# Shaping a nanobody against a Leptothrix acetyltransferase

The target is an acetyltransferase from Leptothrix ochracea: MPGCYAEMNGGLLLLAQWRGAIAGCGAFRQQVDVDYPNACEMKRLYVRPAFRRLGLGRILVQALMNQAYQAGYSTMLLDTLDDMETARELYASLGFIEVPPYHYSPVPGAHYLMVDLQGPLSAY

The starting nanobody, numbered sequentially along its chain: QVQLQESGGGLVQAGGSLRLSCAASGSIKDIIGNGWYRQAPGKEREQVAGIFDGDFTLYADSVKGRFTISRDNDTVYLQMNSLKPEDTAVYYCAAGKGLGGINIRDYQYWGQGTQVTVSS

In silico complex, binder last:
């Protein structure tokens, strides 16, 4: 599965299954040299096409956010070339906001997102 | 409101197996997310496995193929096979409420932990 086998320094790689079948993965790693304190960056989020309508993307992102919070990070960053508003709506629903690029040489068309892991969360 | 109690830890040889149990009591009807975490001395607590609504499971890459999380009513299990010395840690079960896993990153309920020690 593309992206699921990348080694992640200073972070975590999670593998997702749906009823025992491998369905996707996601990871984060420490991010330095950015204007955000104690930051990590979410990477390698991927849900296999056969499993994309089951809500697994949200669960994966929430698990990565939780693990980053438990590891002591204050900020989670991500960038995406996603042309689909559905993916951006997912991130917004989890508290990510769009921010200026935090990479020195940004990729044209990319969206850069940030969430405060220590901030208020939606009520249950 | 919810109390979690782990059991099944202990000392085991490398290559061996253990089954951890996490019994939940109290107001458990709204719990939809359960997880196992571990913490080795001097290291950060890390997620080992999670199970959500009985169908969706997550595993850390370091335990894939060796560990299996499951839930039966008010008890969550972690079957640990092919254990390695690197798996030595205190294992914590966790549980969370919330529709769609909104506060899954802040599991509201945690057990006190059970020690797993894997000897070489």
């Amino acid at each position: 599965m593309p992206g699921c086998y990348a080694e992640m320094n200073g972070g975590l790689l999670l593998l997702a299954q749906w009823r025992g079948a491998i369905a996707g993965c996601g990871a984060f790693r420490q991010q330095v040299d950015v204007d955000y304190p104690n930051a990590c960056e979410m990477k390698r989020l991927y849900v296999r096409p056969a499993f994309r309508r089951l809500g697994l993307g949200r669960i994966l992102v929430q698990a990565l956010m939780n693990q980053a919070y438990q590891a002591g990070y204050s900020t989670m960053l991500l960038d995406t070339l996603d042309d689909m508003e559905t993916a951006r709506e997912l991130y917004a629903s989890l508290g990510f906001i769009e921010v200026p690029p935090y990479h020195y040489s940004p990729v044209p068309g990319a969206h850069y997102l940030m969430v405060d892991l220590q901030g208020p969360l939606s009520a249950y | 409101q919810v109390q979690l109690q782990e059991s099944g830890g202990g000392l085991v040889q490398a290559g061996g197996s253990l089954r951890l149990s996490c019994a939940a009591s109290g107001s458990i009807k709204d719990i939809i997310g359960n997880g196992w975490y571990r913490q080795a001395p001097g290291k950060e607590r890390e997620q080992v496995a999670g199970i959500f609504d009985g169908d969706f499971t997550l595993y850390a890459d370091s335990v894939k193929g060796r560990f299996t999380i499951s839930r039966d009513n008010d008890t969550v299990y972690l079957q640990m096979n092919s254990l390695k010395p690197e798996d030595t840690a205190v294992y914590y079960c966790a549980a969370g409420k919330g529709l769609g896993g909104i506060n899954i990153r802040d599991y509201q309920y945690w057990g006190q932990g059970t020690q797993v020690t894997v000897s070489s």

All structures and outcomes here are computed predictions, untested by experiment.

## The CDR3 loop

What happens when the binder takes Leu99Val and Ile104Phe together? Leu99 has no consistent target contact, while Ile104 rests against the target's Gln62. The modelled interaction gets stronger, and this mutant becomes the working design. Val99 only grazes Gln62, but Phe104 lies against target Met65, Tyr69 and Leu117, and its backbone hydrogen-bonds to target Asn66. The ring probably covers this hydrophobic patch better, though either replacement could contribute.

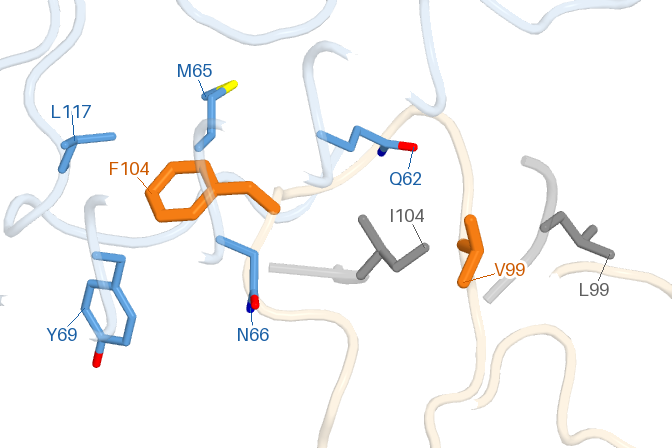
Ile104Phe and Leu99Val (old side chains gray, new ones orange) with target Gln62, Met65, Asn66, Tyr69 and Leu117 (blue). These views use one predicted model apiece and draw its polar contacts as dashes; the description keeps to bonds found in a majority of the models.

Does Gly100Glu suit a binder position with no lasting target contact? Predicted affinity decreases sharply, so glycine stays. No reliable pose emerges, but the loop may need glycine's flexibility or small size.

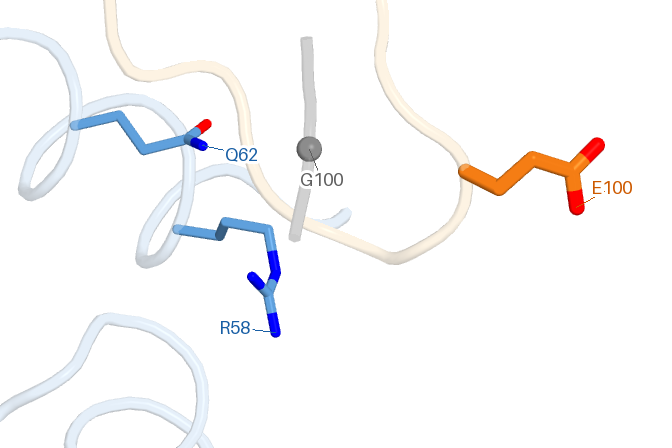
Gly100Glu, overlaid on the earlier pose, with target Arg58 and Gln62.

What about Arg105Phe? The binder's arginine leans on target Tyr69 and Leu121 and hydrogen-bonds to the backbone of target Leu117 and Gly119. The modelled interaction gets weaker, and arginine is kept. In a shifted pose, Phe105 meets target Gln62, Met65 and Asn66, while binder Phe104 loses its Met65 contact and its bond to Asn66. Arginine's hydrogen bonds, which a phenyl ring cannot supply, likely hold the loop in place.

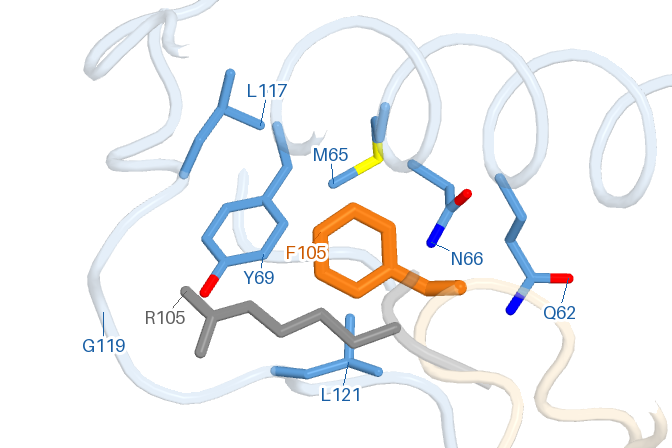
Arg105Phe with target Gln62, Met65, Asn66, Tyr69 and Leu121.

How does the binder fare with Gly101Thr and Phe104Ile? Gly101 has no regular partner, whereas Phe104 covers target Met65, Tyr69 and Leu117. Predicted affinity decreases, and neither replacement is kept. Thr101 brushes target Arg58, and Ile104 sits against target Gln62, Met65 and Asn66 without reaching Tyr69 or Leu117. The shorter reach is a plausible cause, although the threonine may also cost something.

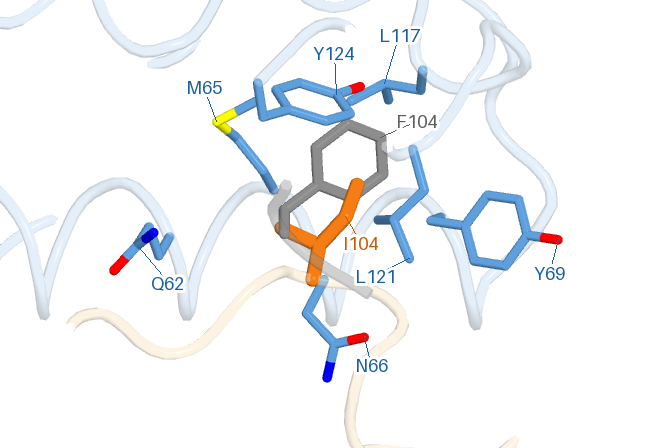
Phe104Ile with target Gln62, Met65, Asn66, Tyr69 and Leu117.

## Charged contacts in CDR2 and CDR3

What do Asp55Trp and Asp106Glu do together? In CDR2, Asp55 touches target Trp18 and Arg19, forming a salt bridge and a backbone hydrogen bond with the latter; CDR3's Asp106 has no stable contact. The modelled interaction gets much weaker, and both are discarded. With no dependable pose the cause is uncertain, though tryptophan may be too bulky here.

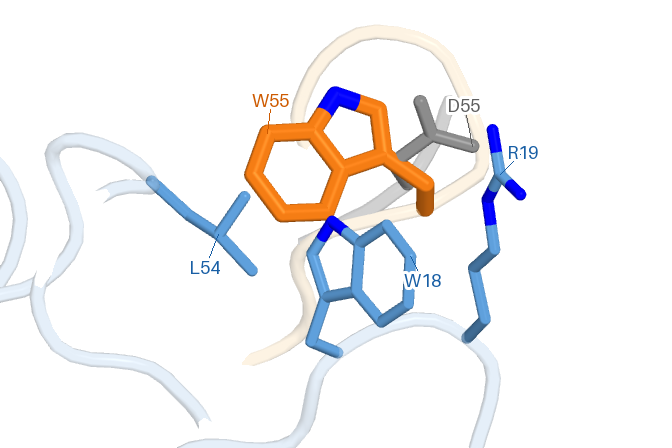
Asp55Trp, overlaid on the earlier pose, with target Trp18, Arg19 and Leu54.

How does Arg105Trp compare with the arginine that holds target Tyr69, Leu121 and the nearby backbone? Predicted affinity decreases, leaving the working design unchanged. The binder shifts, Trp105 only skims target Asn66, and even CDR2's Phe56 loses contact with target Trp18. Both aromatic replacements disturb the pose, suggesting that this position needs arginine's long reach and polar tip.

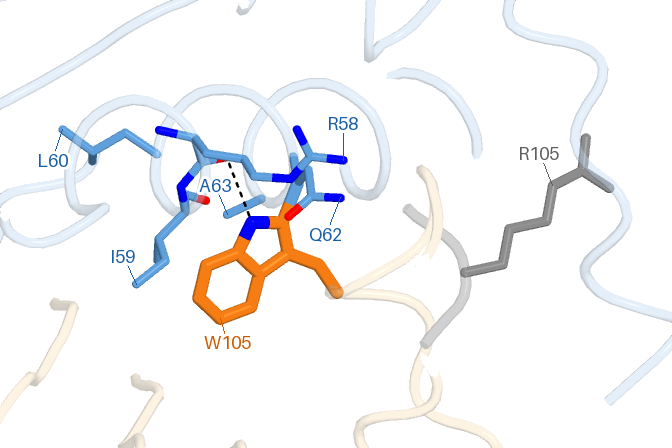
Arg105Trp with target Arg58, Ile59, Leu60, Gln62 and Ala63.

What if Asp55Gly removes the binder side chain that pairs with target Arg19? Predicted affinity increases, and Gly55 joins the working design. Glycine itself makes only glancing contact, but binder Phe56 gains target Ala23 and Phe51, and binder Leu58 gains target Ile59. A more flexible turn may let these hydrophobic neighbours settle in, outweighing the lost salt bridge.

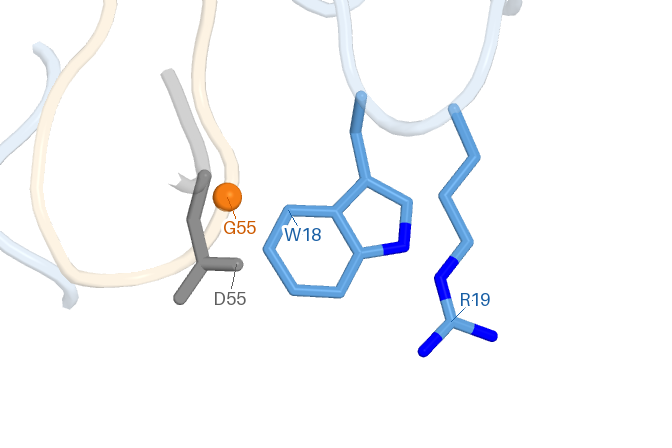
Asp55Gly with target Trp18 and Arg19.

## The CDR2 strand and surrounding loops

What comes of combining Leu58Ser, Tyr59Trp, Gly100Phe and Ile102Asp? Binder Leu58 nestles against target Ala16, Ile59 and Leu60, while Tyr59 pairs its backbone with target Leu15 and touches Gln17. In CDR3, Gly100 has no steady partner and Ile102 grazes target Gln62. The modelled interaction becomes far weaker, and the mutant is dropped. There is no trustworthy pose to inspect; losing leucine's hydrophobic surface and replacing Gly100 are both plausible causes.

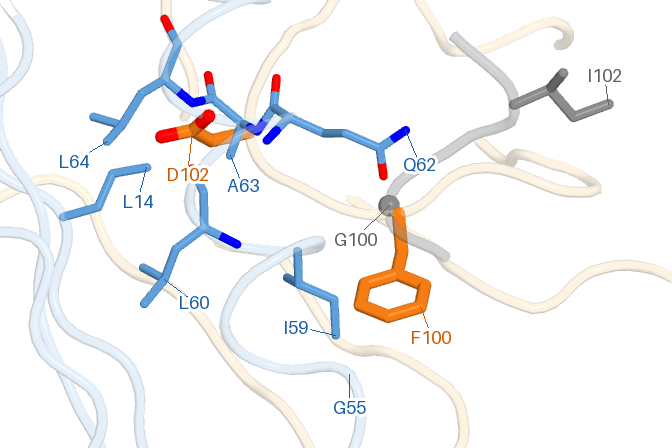
Gly100Phe and Ile102Asp, overlaid on the earlier pose, with target Ile59, Leu60, Gln62 and Ala63.

How does CDR2 respond to Gly54Leu and Thr57Arg? Gly54 lightly touches target Trp18, and Thr57 bonds backbone to backbone with target Gln17. A large decrease in predicted affinity rules the pair out. The binder cannot be placed with confidence, but one of the larger side chains may disrupt the pairing with the target's strand.

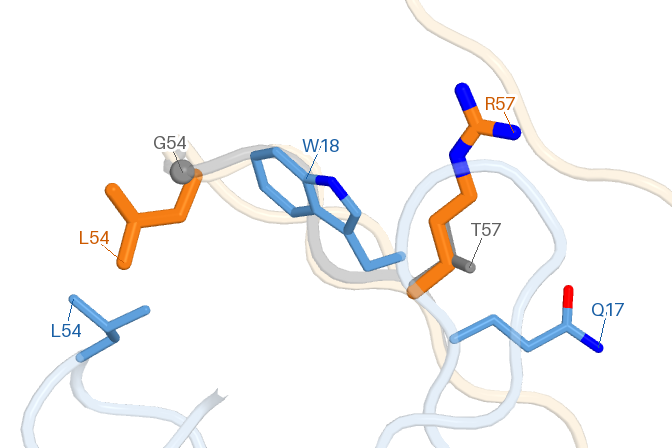
Gly54Leu and Thr57Arg, overlaid on the earlier pose, with target Gln17, Trp18 and Leu54.

What follows from Asp30Ser, Phe52Tyr, Ile102Asn and Asn103Arg, spread across all three binder loops? Asp30 has no persistent contact, Phe52 rests on target Ile59, Ile102 brushes target Gln62, and Asn103 meets target Leu121. The modelled interaction gets stronger, and all four enter the working design. Ser30 still has no partner, Tyr52 keeps Ile59, Asn102 skims target Leu94, and Arg103 lies against target Ser122. Binder Arg105 loses a hydrogen bond to the backbone of target Gln118. These contacts do not explain the gain or single out a replacement.

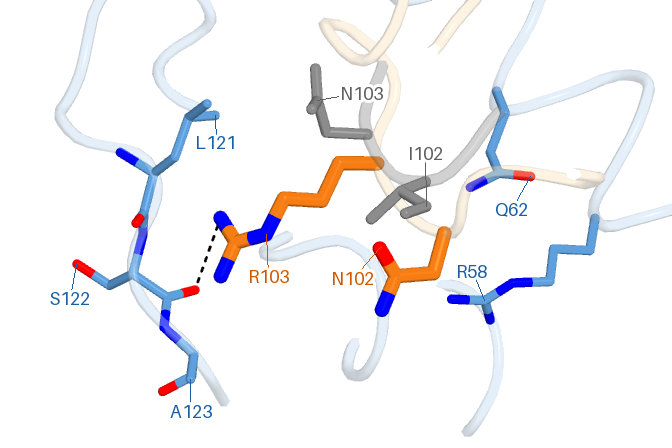
Asn103Arg and Ile102Asn with target Arg58, Gln62, Leu121 and Ser122.

Does Arg103Lys matter, given the binder arginine's contact with target Ser122? Predicted affinity is about the same, so arginine stays. Lysine instead meets target Ser93 and Leu94, with a hydrogen bond from its backbone to target Gln62. Both side chains are long, flexible and positive, and apparently find comparable resting places.

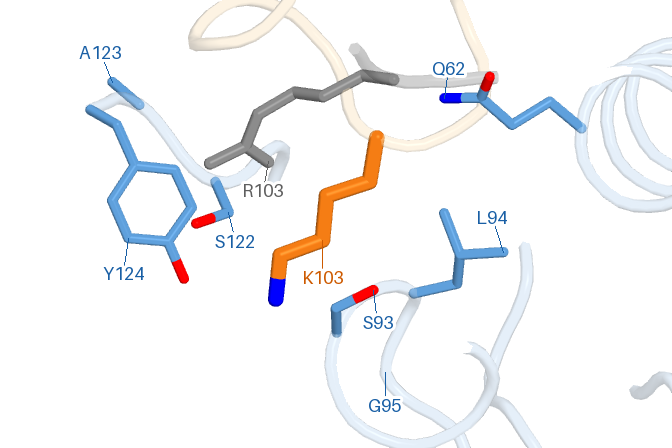
Arg103Lys with target Gln62, Ser93, Leu94 and Ser122.

What is the effect of Tyr59Phe, where the binder pairs with the backbone of target Leu15 and leans on Gln17? The modelled interaction is essentially unchanged, and tyrosine remains. Phenylalanine preserves both contacts, so the hydroxyl seems dispensable.

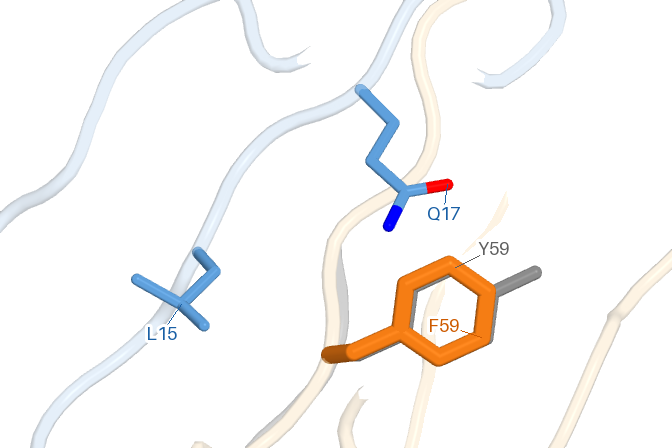
Tyr59Phe with target Leu15 and Gln17.

And Gly54Arg, at the binder glycine that grazes target Trp18? Predicted affinity holds roughly level, and the working design keeps glycine. Arg54 bonds through its backbone to Trp18, and both touches target Leu54 and hydrogen-bonds to its backbone. The cost of ordering and desolvating arginine may cancel these gains. Since a large residue fits here, Thr57Arg becomes the likelier culprit in the earlier pair, although leucine could behave differently.

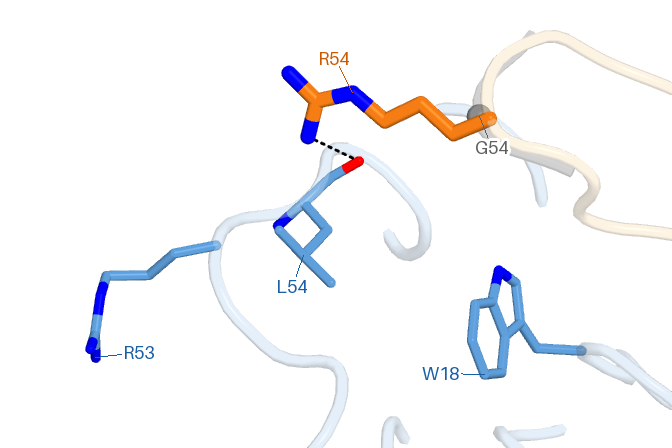
Gly54Arg with target Trp18, Arg53 and Leu54.

## The hydrophobic face of CDR2

What happens with Tyr52Arg, Phe56Ser, Leu58Arg and Arg105Asp? The three original CDR2 residues all touch target Ile59, with Phe56 also reaching target Trp18, Phe51, Leu54 and Leu56. Binder Arg105 holds target Tyr69 and the loop around Gly119. Predicted affinity decreases steeply, and none is adopted. No convincing pose forms, probably because polar and charged groups now face a hydrophobic surface and Arg105's bonds are gone, though these effects cannot be separated.

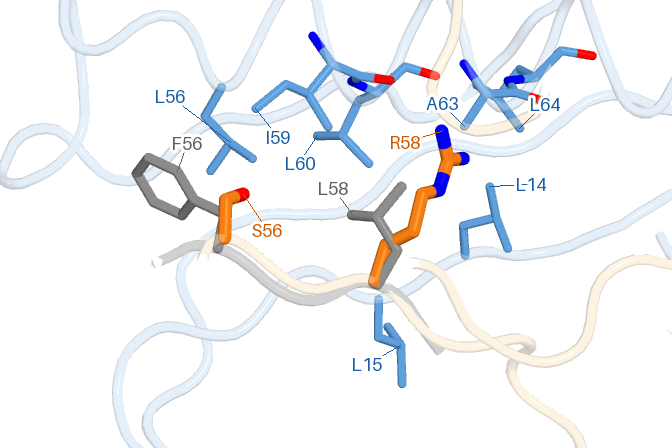
Leu58Arg and Phe56Ser, overlaid on the earlier pose, with target Leu14, Leu15, Leu56, Ile59 and Leu60.

Where do Leu58His and Tyr107Thr leave the binder? Leu58 sits among target Ala16, Ile59 and Leu60, while CDR3's Tyr107 just reaches target Asn66. The modelled interaction gets much weaker, so both are set aside. No reliable pose shows why. Polar histidine may fit leucine's hydrophobic site poorly, in line with the serine and arginine mutants, but position 58 never changes alone.

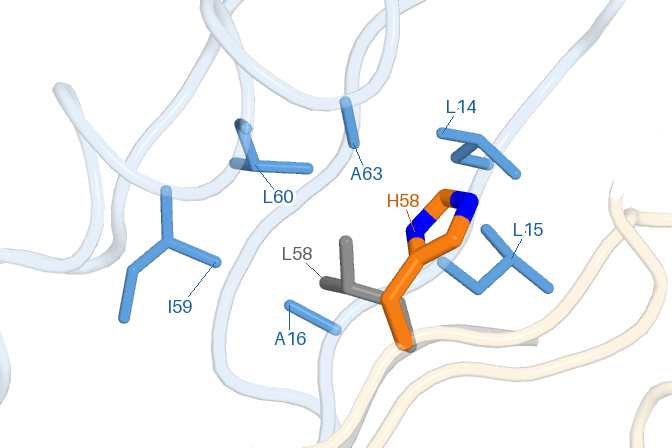
Leu58His, overlaid on the earlier pose, with target Ala16, Ile59 and Leu60.

## The whole interface

The best design carries Asp30Ser, Phe52Tyr, Asp55Gly, Leu99Val, Ile102Asn, Asn103Arg and Ile104Phe. Its modelled interaction is much stronger than the starting nanobody's, and its interface is predicted with moderate confidence.

Its sequence is: QVQLQESGGGLVQAGGSLRLSCAASGSIKSIIGNGWYRQAPGKEREQVAGIYDGGFTLYADSVKGRFTISRDNDTVYLQMNSLKPEDTAVYYCAAGKGVGGNRFRDYQYWGQGTQVTVSS

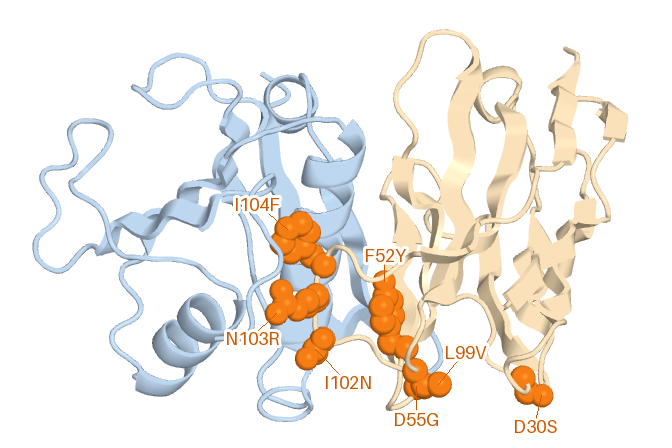
The final complex, with the target pale blue, the binder pale orange and side chains that differ from the start as orange spheres.

The predictions favor a binder whose Thr57, Tyr59 and Asp61 pair backbone to backbone with target Gln17, Leu15 and Leu13, while framework Tyr37, Arg45 and Gln47 hydrogen-bond to target Asn66 and Gln67. Around target Ile59, they favor keeping aromatic rings at binder positions 52 and 56 and leucine at 58, with glycine at 55. In CDR3, they point to phenylalanine at 104 for the target's Met65, Tyr69 and Leu117 patch, and arginine at 105 to bond with the adjacent target backbone.

Predicted affinity tolerates arginine at binder position 54, phenylalanine at 59 and lysine at 103. The models argue against glutamate at 100 and aromatic residues at 105 and, less certainly because those replacements come in groups, against tryptophan at 55, arginine at 57 and polar side chains at 56 or 58.